# A Minibinder for a Ribonuclease P Subunit

The surface covered by this binder belongs to the ribonuclease P protein subunit p14-like of Branchiostoma. It combines a helix bearing exposed hydrophobic side chains and an arginine with a neighbouring loop that runs into a strand. All structures and binding outcomes described here were computed, and none was measured.

Target sequence: MKRIVSKGDAPYYYLKVLLEFEDKTMAVDVLTFRTVIMKAMMSMYGEVGAAVQIDILKYEDKTISAILRVAGSNMVKLWGALTMLSYYDEKPCAFRVHQVSPFLMAFAASSRQLLLHTE

Starting binder, 80 residues: SAEKIQRAIDFAKRARDRTDKVYVKAVLQRLAEELEEMKREGSSLEEARKVVEKYMGMMKNAIPEEDVQYLRNKLLNILQ

Folding the sequences together gives this model.
């Protein structure tokens, strides 16, 4: 099996993403959050096209927000799907993509997580 | 049956504690919680295996496929 050396050869992109429901009383755990992302991907690209590895690096349930990591080759695909979603489970909602960066440090000011590593 | 379900719960909790991936911890925590309910309700091993398959499906494209299959196979072997 060929090794994918994403740490040294293919850059990652990081997205700071918020999910907003019209119903402000929605409680969304990380499992549901990922399900909504995958619905957006499936709706736009179908099952084969949505077969993209998407990592949730951080999740904040109070703000229904996350930091996502995706291979750079799939960043535009993910971004497009997130911007097109308008409802989930018949409830109006939208993702808001606050920031997109190849550098994790764009999202944290004082953490060792600010350094992008080759592993 | 209840003994085997308890062993599956213990495995899920150990796997949860060993990963640093936020999503995987959440999936394994919910799997353990649902298996605890099934144990209390006296659910069959077949029903428990179906629940395991559901949660392994939630990991598709969240971690490498070989890791999904490792977890799946371990849990299903306990629940035979």
């Amino acid at each position: 099996m060929k090794r994918i050396v994403s740490k040294g050869d293919a850059p990652y992109y990081y997205l700071k993403v918020l999910l907003e429901f019209e119903d402000k009383t929605m409680a969304v755990d990380v499992l549901t959050f990922r399900t909504v992302i995958m619905k957006a991907m499936m709706s736009m690209y179908g099952e084969v096209g949505a077969a993209v590895q998407i990592d949730i690096l951080k999740y904040e349930d109070k703000t229904i927000s996350a930091i996502l990591r995706v291979a750079g080759s799939n960043m535009v695909k993910l971004w497009g799907a997130l911007t097109m979603l308008s409802y989930y489970d018949e409830k109006p909602c939208a993702f808001r993509v606050h920031q997109v960066s190849p550098f994790l440090m764009a999202f944290a000011a004082s953490s060792r997580q600010l350094l992008l590593h080759t592993e | 049956s209840a003994e085997k379900i308890q062993r599956a719960i213990d495995f899920a909790k150990r796997a949860r504690d060993r990963t640093d991936k936020v999503y995987v911890k959440a999936v394994l925590q919910r799997l353990a919680e649902e298996l605890e309910e099934m144990k209390r309700e006296g659910s069959s091993l077949e029903e428990a295996r179906k629940v395991v398959e559901k949660y392994m499906g939630m990991m598709k494209n969240a971690i490498p496929e070989e890791d999904v299959q490792y977890l799946r196979n371990k849990l299903l072997n306990i629940l035979q």

Initially, Y23, V27 and R30 of binder helix 2 and M58 of helix 3 gathered around target L31, while the binder loop after helix 3 met target R34 and the backbone of target I54. Each variant was made from the best design so far, called the incumbent. Target residues are always labelled as such; all others belong to the binder.

## The contact face and the helix behind it

The first variant combined A26Y and N61Y. A26, in helix 2, grazed target V30 and L31. The loop residue N61 lay against target A51 and V52 and made backbone hydrogen bonds with target R34 and I54. This binder was predicted to bind far more weakly than the starting design. No reliable pose emerged. Either tyrosine may have been too bulky for its site, but their effects could not be separated.

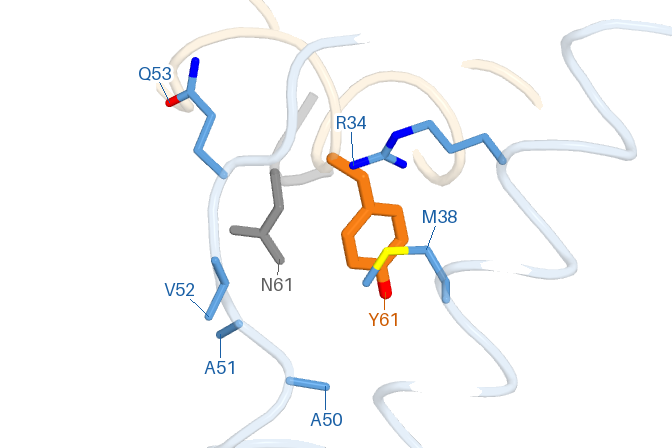
N61Y laid onto the earlier pose, with the old side chain gray, the new one orange, and target residues including R34, A51, V52 and Q53 blue. The close-ups each come from a single predicted structure, whose polar contacts are dashed; the description keeps to bonds found in a majority of the models.

A2S changed a helix 1 residue that had no lasting contact with the target. Predicted affinity came out about even with the incumbent's, and the mutation was not kept. Serine made no lasting contact either, so its hydroxyl probably had little to offer.

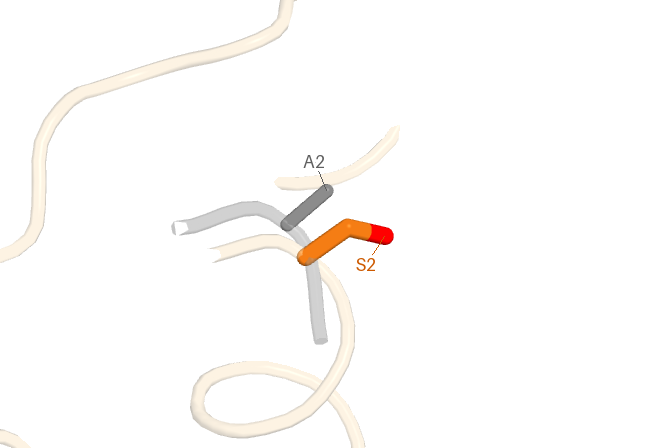
A2S, with no target residue near enough to draw.

K21N came paired with G57A. K21, in the loop before helix 2, sat near the like charge of target R69, while G57 in helix 3 had no steady partner. The computed effect was favorable, and the variant became the incumbent. N21 lightly touched target I56 and R112. Relief of charge repulsion is a plausible reason, although alanine may also have steadied helix 3.

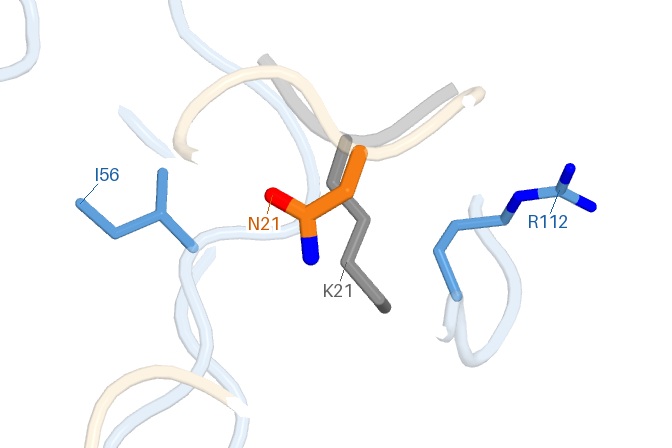
K21N beside target I56 and R112, with the old binder laid onto the new pose.

E3S removed a helix 1 charge that did not engage the target. The variant was expected to associate about as readily as the incumbent and was set aside. S3 also stayed clear. Elsewhere, M58 gained a backbone hydrogen bond to target R34 and V22 lost its packing against target K58, changes that may have offset each other.

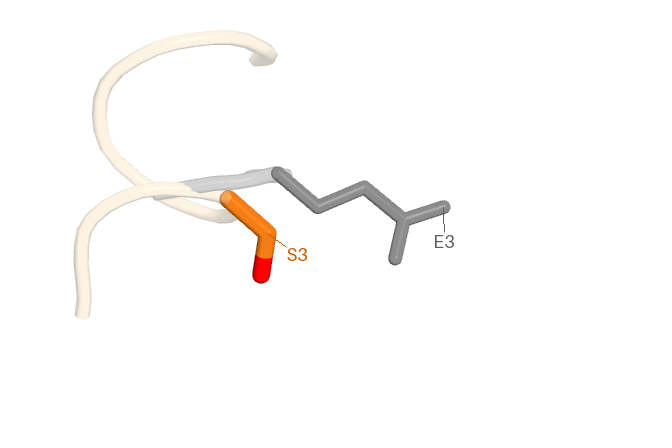
E3S, with no target residue within drawing range.

## The loops and the target's C-terminal end

T19W and I63S altered separate loops. T19 had no persistent target contact, and I63 brushed target Q53. In the model this binder bound more weakly than the incumbent, which stayed in place. W19 found no partner, S63 brushed target Q53 and D55, and the pose shifted, bringing V22 against target L57. Altered loop geometry may have seated the binder less well, but neither mutation was tested alone.

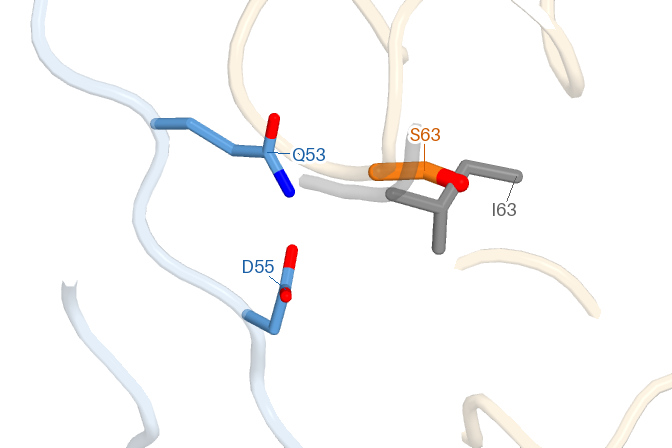
I63S with target Q53 and D55.

Y70V replaced a helix 4 ring that rested on target E119. Set against the incumbent, its modelled affinity came out roughly level, and tyrosine was retained. Valine made no steady contact, and V22 lost its packing on target K58. Neither interaction appeared to contribute much in this setting.

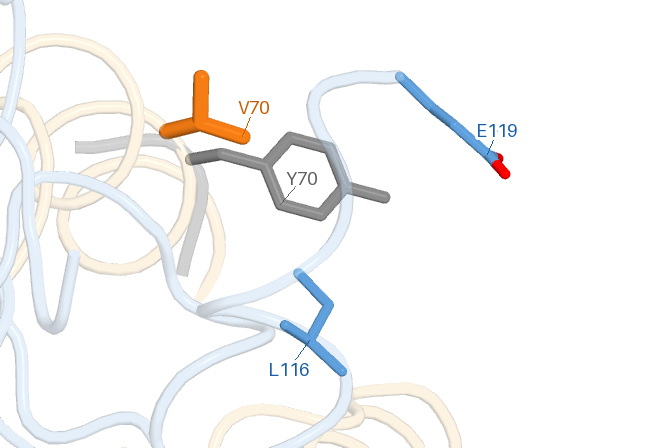
Y70V with target L116 and E119.

The next variant carried F11H, D20L and D67W. F11 in helix 1 had no steady target contact, the loop residue D20 packed against target R112 and formed a salt bridge with it, and D67 in helix 4 skimmed target Q113. The predicted effect was strongly unfavorable, and no dependable complex was found. Leucine cannot form a salt bridge, which offers one explanation, though the other mutations could also have contributed.

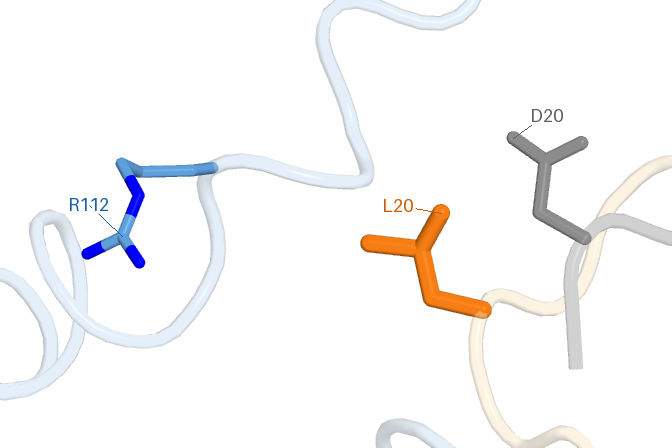
D20L with target R112.

## Helix 2 and the target helix

D20Y, Y23L and D67V were tried together. D20 paired with target R112, D67 lay at the edge of target Q113, and Y23 in helix 2 spread across target V30, L31 and R34. This variant was predicted to associate far less readily than the incumbent. It could not be placed with confidence. Losing the acidic group at position 20 and the broad ring at position 23 were both plausible costs.

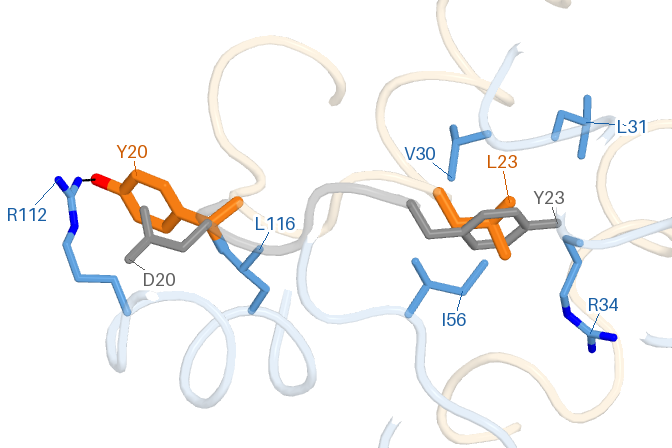
Y23L and D20Y with target V30, L31, R34, I56, R112 and L116.

R14K and A26F followed. R14 in helix 1 only just reached target E119, whereas A26 now sat against target L31. This binder was computed to bind far more weakly than the incumbent, with no settled pose. Because lysine preserves the charge of a peripheral arginine, the likelier cause was a phenyl ring crowding a space suited to a methyl group.

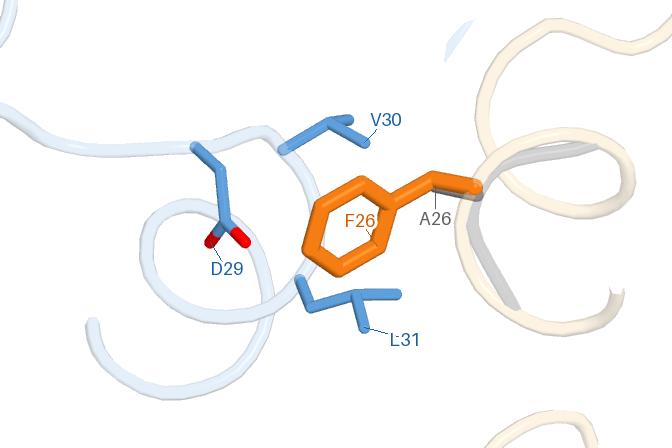
A26F laid onto the earlier pose, with target D29, V30 and L31.

## The strand-facing loop and its supporting helices

F11R, I63A and L71A each replaced a large hydrophobic residue. F11 had no regular target partner, I63 brushed target Q53, and L71 in helix 4 packed against target L116. Predicted affinity came out ahead of the incumbent's, and all three mutations were carried forward. R11 and A71 made no steady contact, A63 lightly touched target Q53 and D55, and N61 gained a backbone hydrogen bond to target Q53. A smaller residue at position 63 may have helped the loop settle, but the credit belongs to the set.

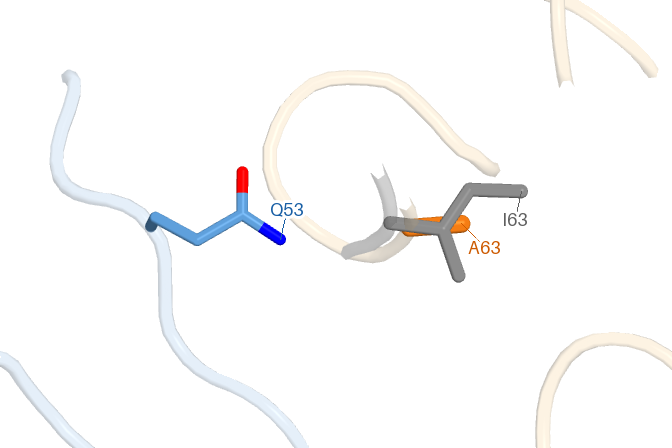
I63A with target Q53.

A26G was combined with N61R. A26 leaned on target L31, while N61 packed against target V52 and made backbone hydrogen bonds with target R34, Q53 and I54. The modelled effect on binding was strongly unfavorable. G26 only grazed target V30 and L31, and R61 kept just a glancing contact with target R34. Loss of the loop's hydrogen bonds probably mattered, and glycine may have loosened helix 2 as well as removing a packing methyl group.

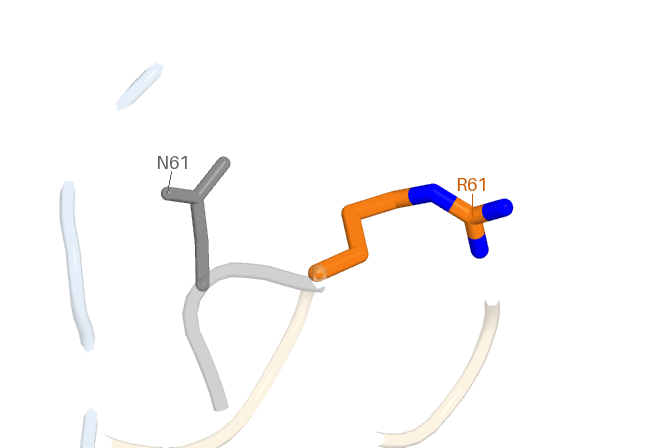
N61R with the old binder laid onto the new pose and no target residue close enough to draw.

R7K exchanged one positive residue for another at a helix 1 site without steady target contact. The variant was predicted to associate about as readily as the incumbent, so arginine stayed. Lysine likewise found no partner, consistent with a conservative change outside the interface.

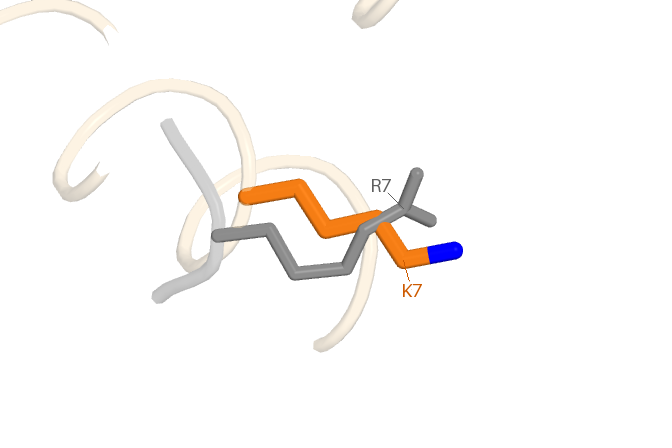
R7K, with no target residue near enough to show.

R30H and A62K involved helix 2 and the strand-facing loop. R30 formed a salt bridge with target D29 and lay against target L31, and A62 packed against target R34. This binder was expected to bind far more weakly than the incumbent. No trustworthy pose was obtained. Histidine, shorter and mostly neutral, would poorly replace the salt bridge, while lysine would bring positive charge beside target R34. Either could explain the result.

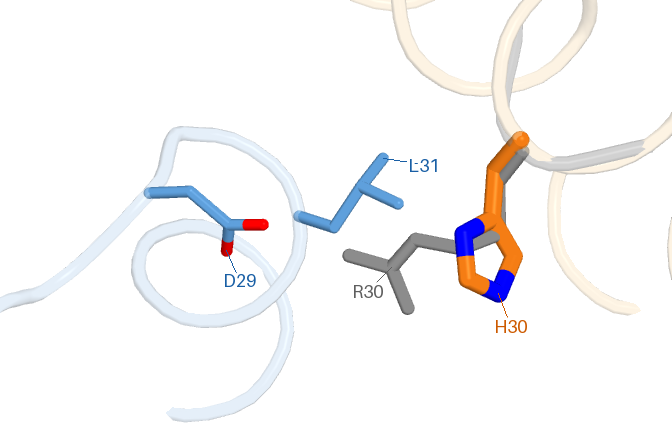
R30H laid onto the earlier pose, with target D29 and L31.

K60R and A63K both fell in the strand-facing loop, where K60 skimmed target R34 and A63 skimmed target Q53 and D55. Computed affinity came out far behind the incumbent's, and the binder's placement was uncertain. Although lysine might in principle pair with target D55, the loop may have lacked room for a long side chain at position 63 or for arginine's broad tip at position 60.

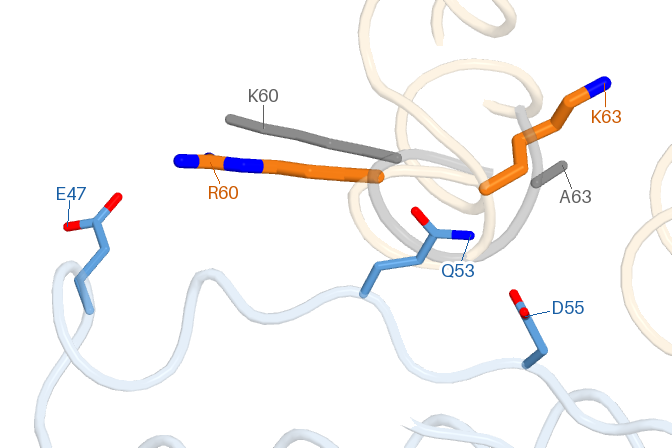
K60R and A63K with target E47, Q53 and D55.

## Helix 2 and the neighbouring loops

Another variant joined A26T, K60Q and A62K. A26 rested on target L31 and A62 on target R34, which K60 touched only lightly. The predicted effect was strongly unfavorable, leaving no reliable pose to inspect. Threonine's branched side chain fits helices poorly, and lysine again risked repelling target R34. Every replacement of A26 or A62 had accompanied a large predicted loss, suggesting snug sites, though none was made in isolation.

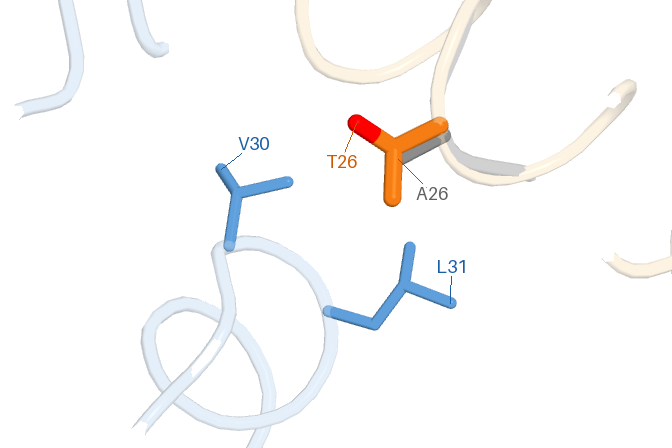
A26T laid onto the earlier pose, with target V30 and L31.

V27I and K60M changed a helix 2 residue packed against target L31 and a loop residue that grazed target R34. In the model this variant associated less readily than the incumbent, and it was not kept. I27 still met target L31. M60 and A63 gained backbone hydrogen bonds to target Q53 and D55, respectively, and P64 packed against target D55. However, V22 lost its packing on target I56, as did M58 on target L31. The larger isoleucine may have disturbed hydrophobic packing that was worth more than the added loop contacts.

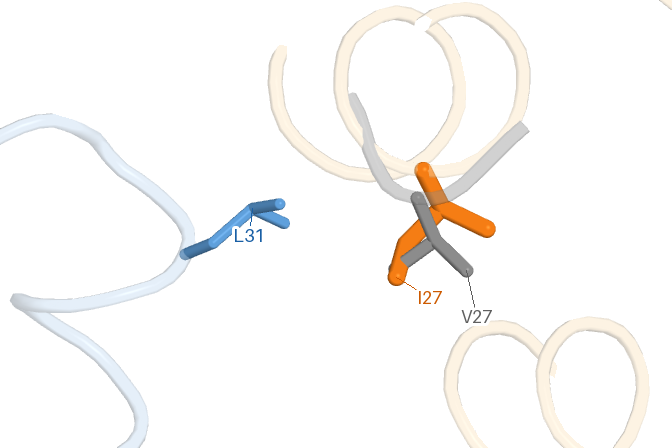
V27I with target L31.

T19V replaced a hydroxyl with a methyl group in the loop before helix 2, where threonine had no steady target contact. This binder was predicted to bind more strongly than the incumbent and took its place. V19 itself still had no target partner. N21 gained a hydrogen bond to the backbone of target I56, V22 traded packing on target I56 for target Y59, and N61 exchanged its backbone hydrogen bond to target Q53 for packing. The benefit was probably indirect: valine may have adjusted the loop without the bulk of the tryptophan tried earlier.

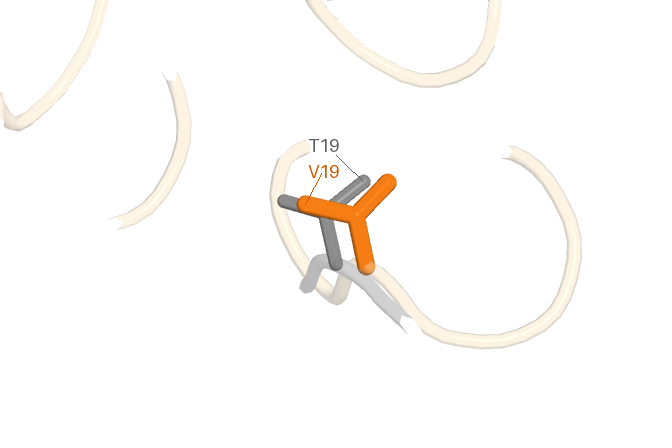
T19V, with no target residue close enough to appear.

## What the target surface asks of a binder

The best design overall carried F11R, T19V, K21N, G57A, I63A and L71A. Its interface was modelled with confidence, and its predicted binding was far better than that of the starting design.

Final sequence: SAEKIQRAIDRAKRARDRVDNVYVKAVLQRLAEELEEMKREGSSLEEARKVVEKYMAMMKNAAPEEDVQYARNKLLNILQ

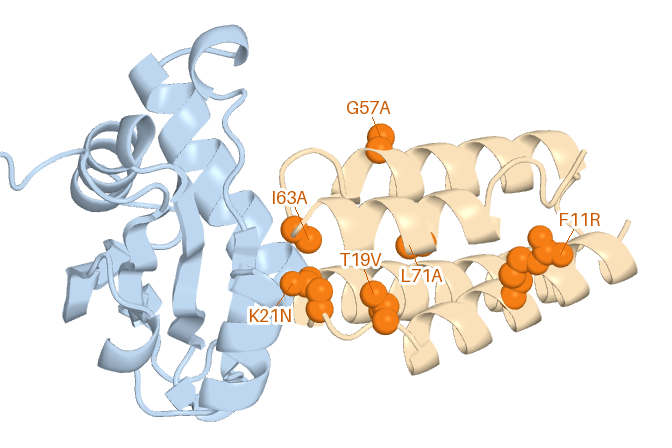
The whole final complex, with the target pale blue, the binder pale orange, and side chains that differ from the start as orange spheres.

The predictions favor a close fit around target L31. In the best design this came from an aromatic Y23 spanning target V30, L31, R34 and I56, a small A26, a flexible hydrophobic M58, and R30, which also paired with target D29. Nearby, they favor a neutral, polar N21 that can bond to the target backbone, a compact V22 against target K58 and Y59, and valine at position 19 in support.

Along the target's loop and strand, the predictions favor N61, A62, A63 and P64, compact residues that allow backbone hydrogen bonding to target Q53 through I56 and packing against target R34 and L57.

The changes to avoid appear to be bulk or glycine at position 26, large residues at position 61, lysine at positions 21, 62 or 63, and removal of D20, Y23 or R30. These cautions are inferences from combined mutations; only T19V was shown to improve predicted binding on its own.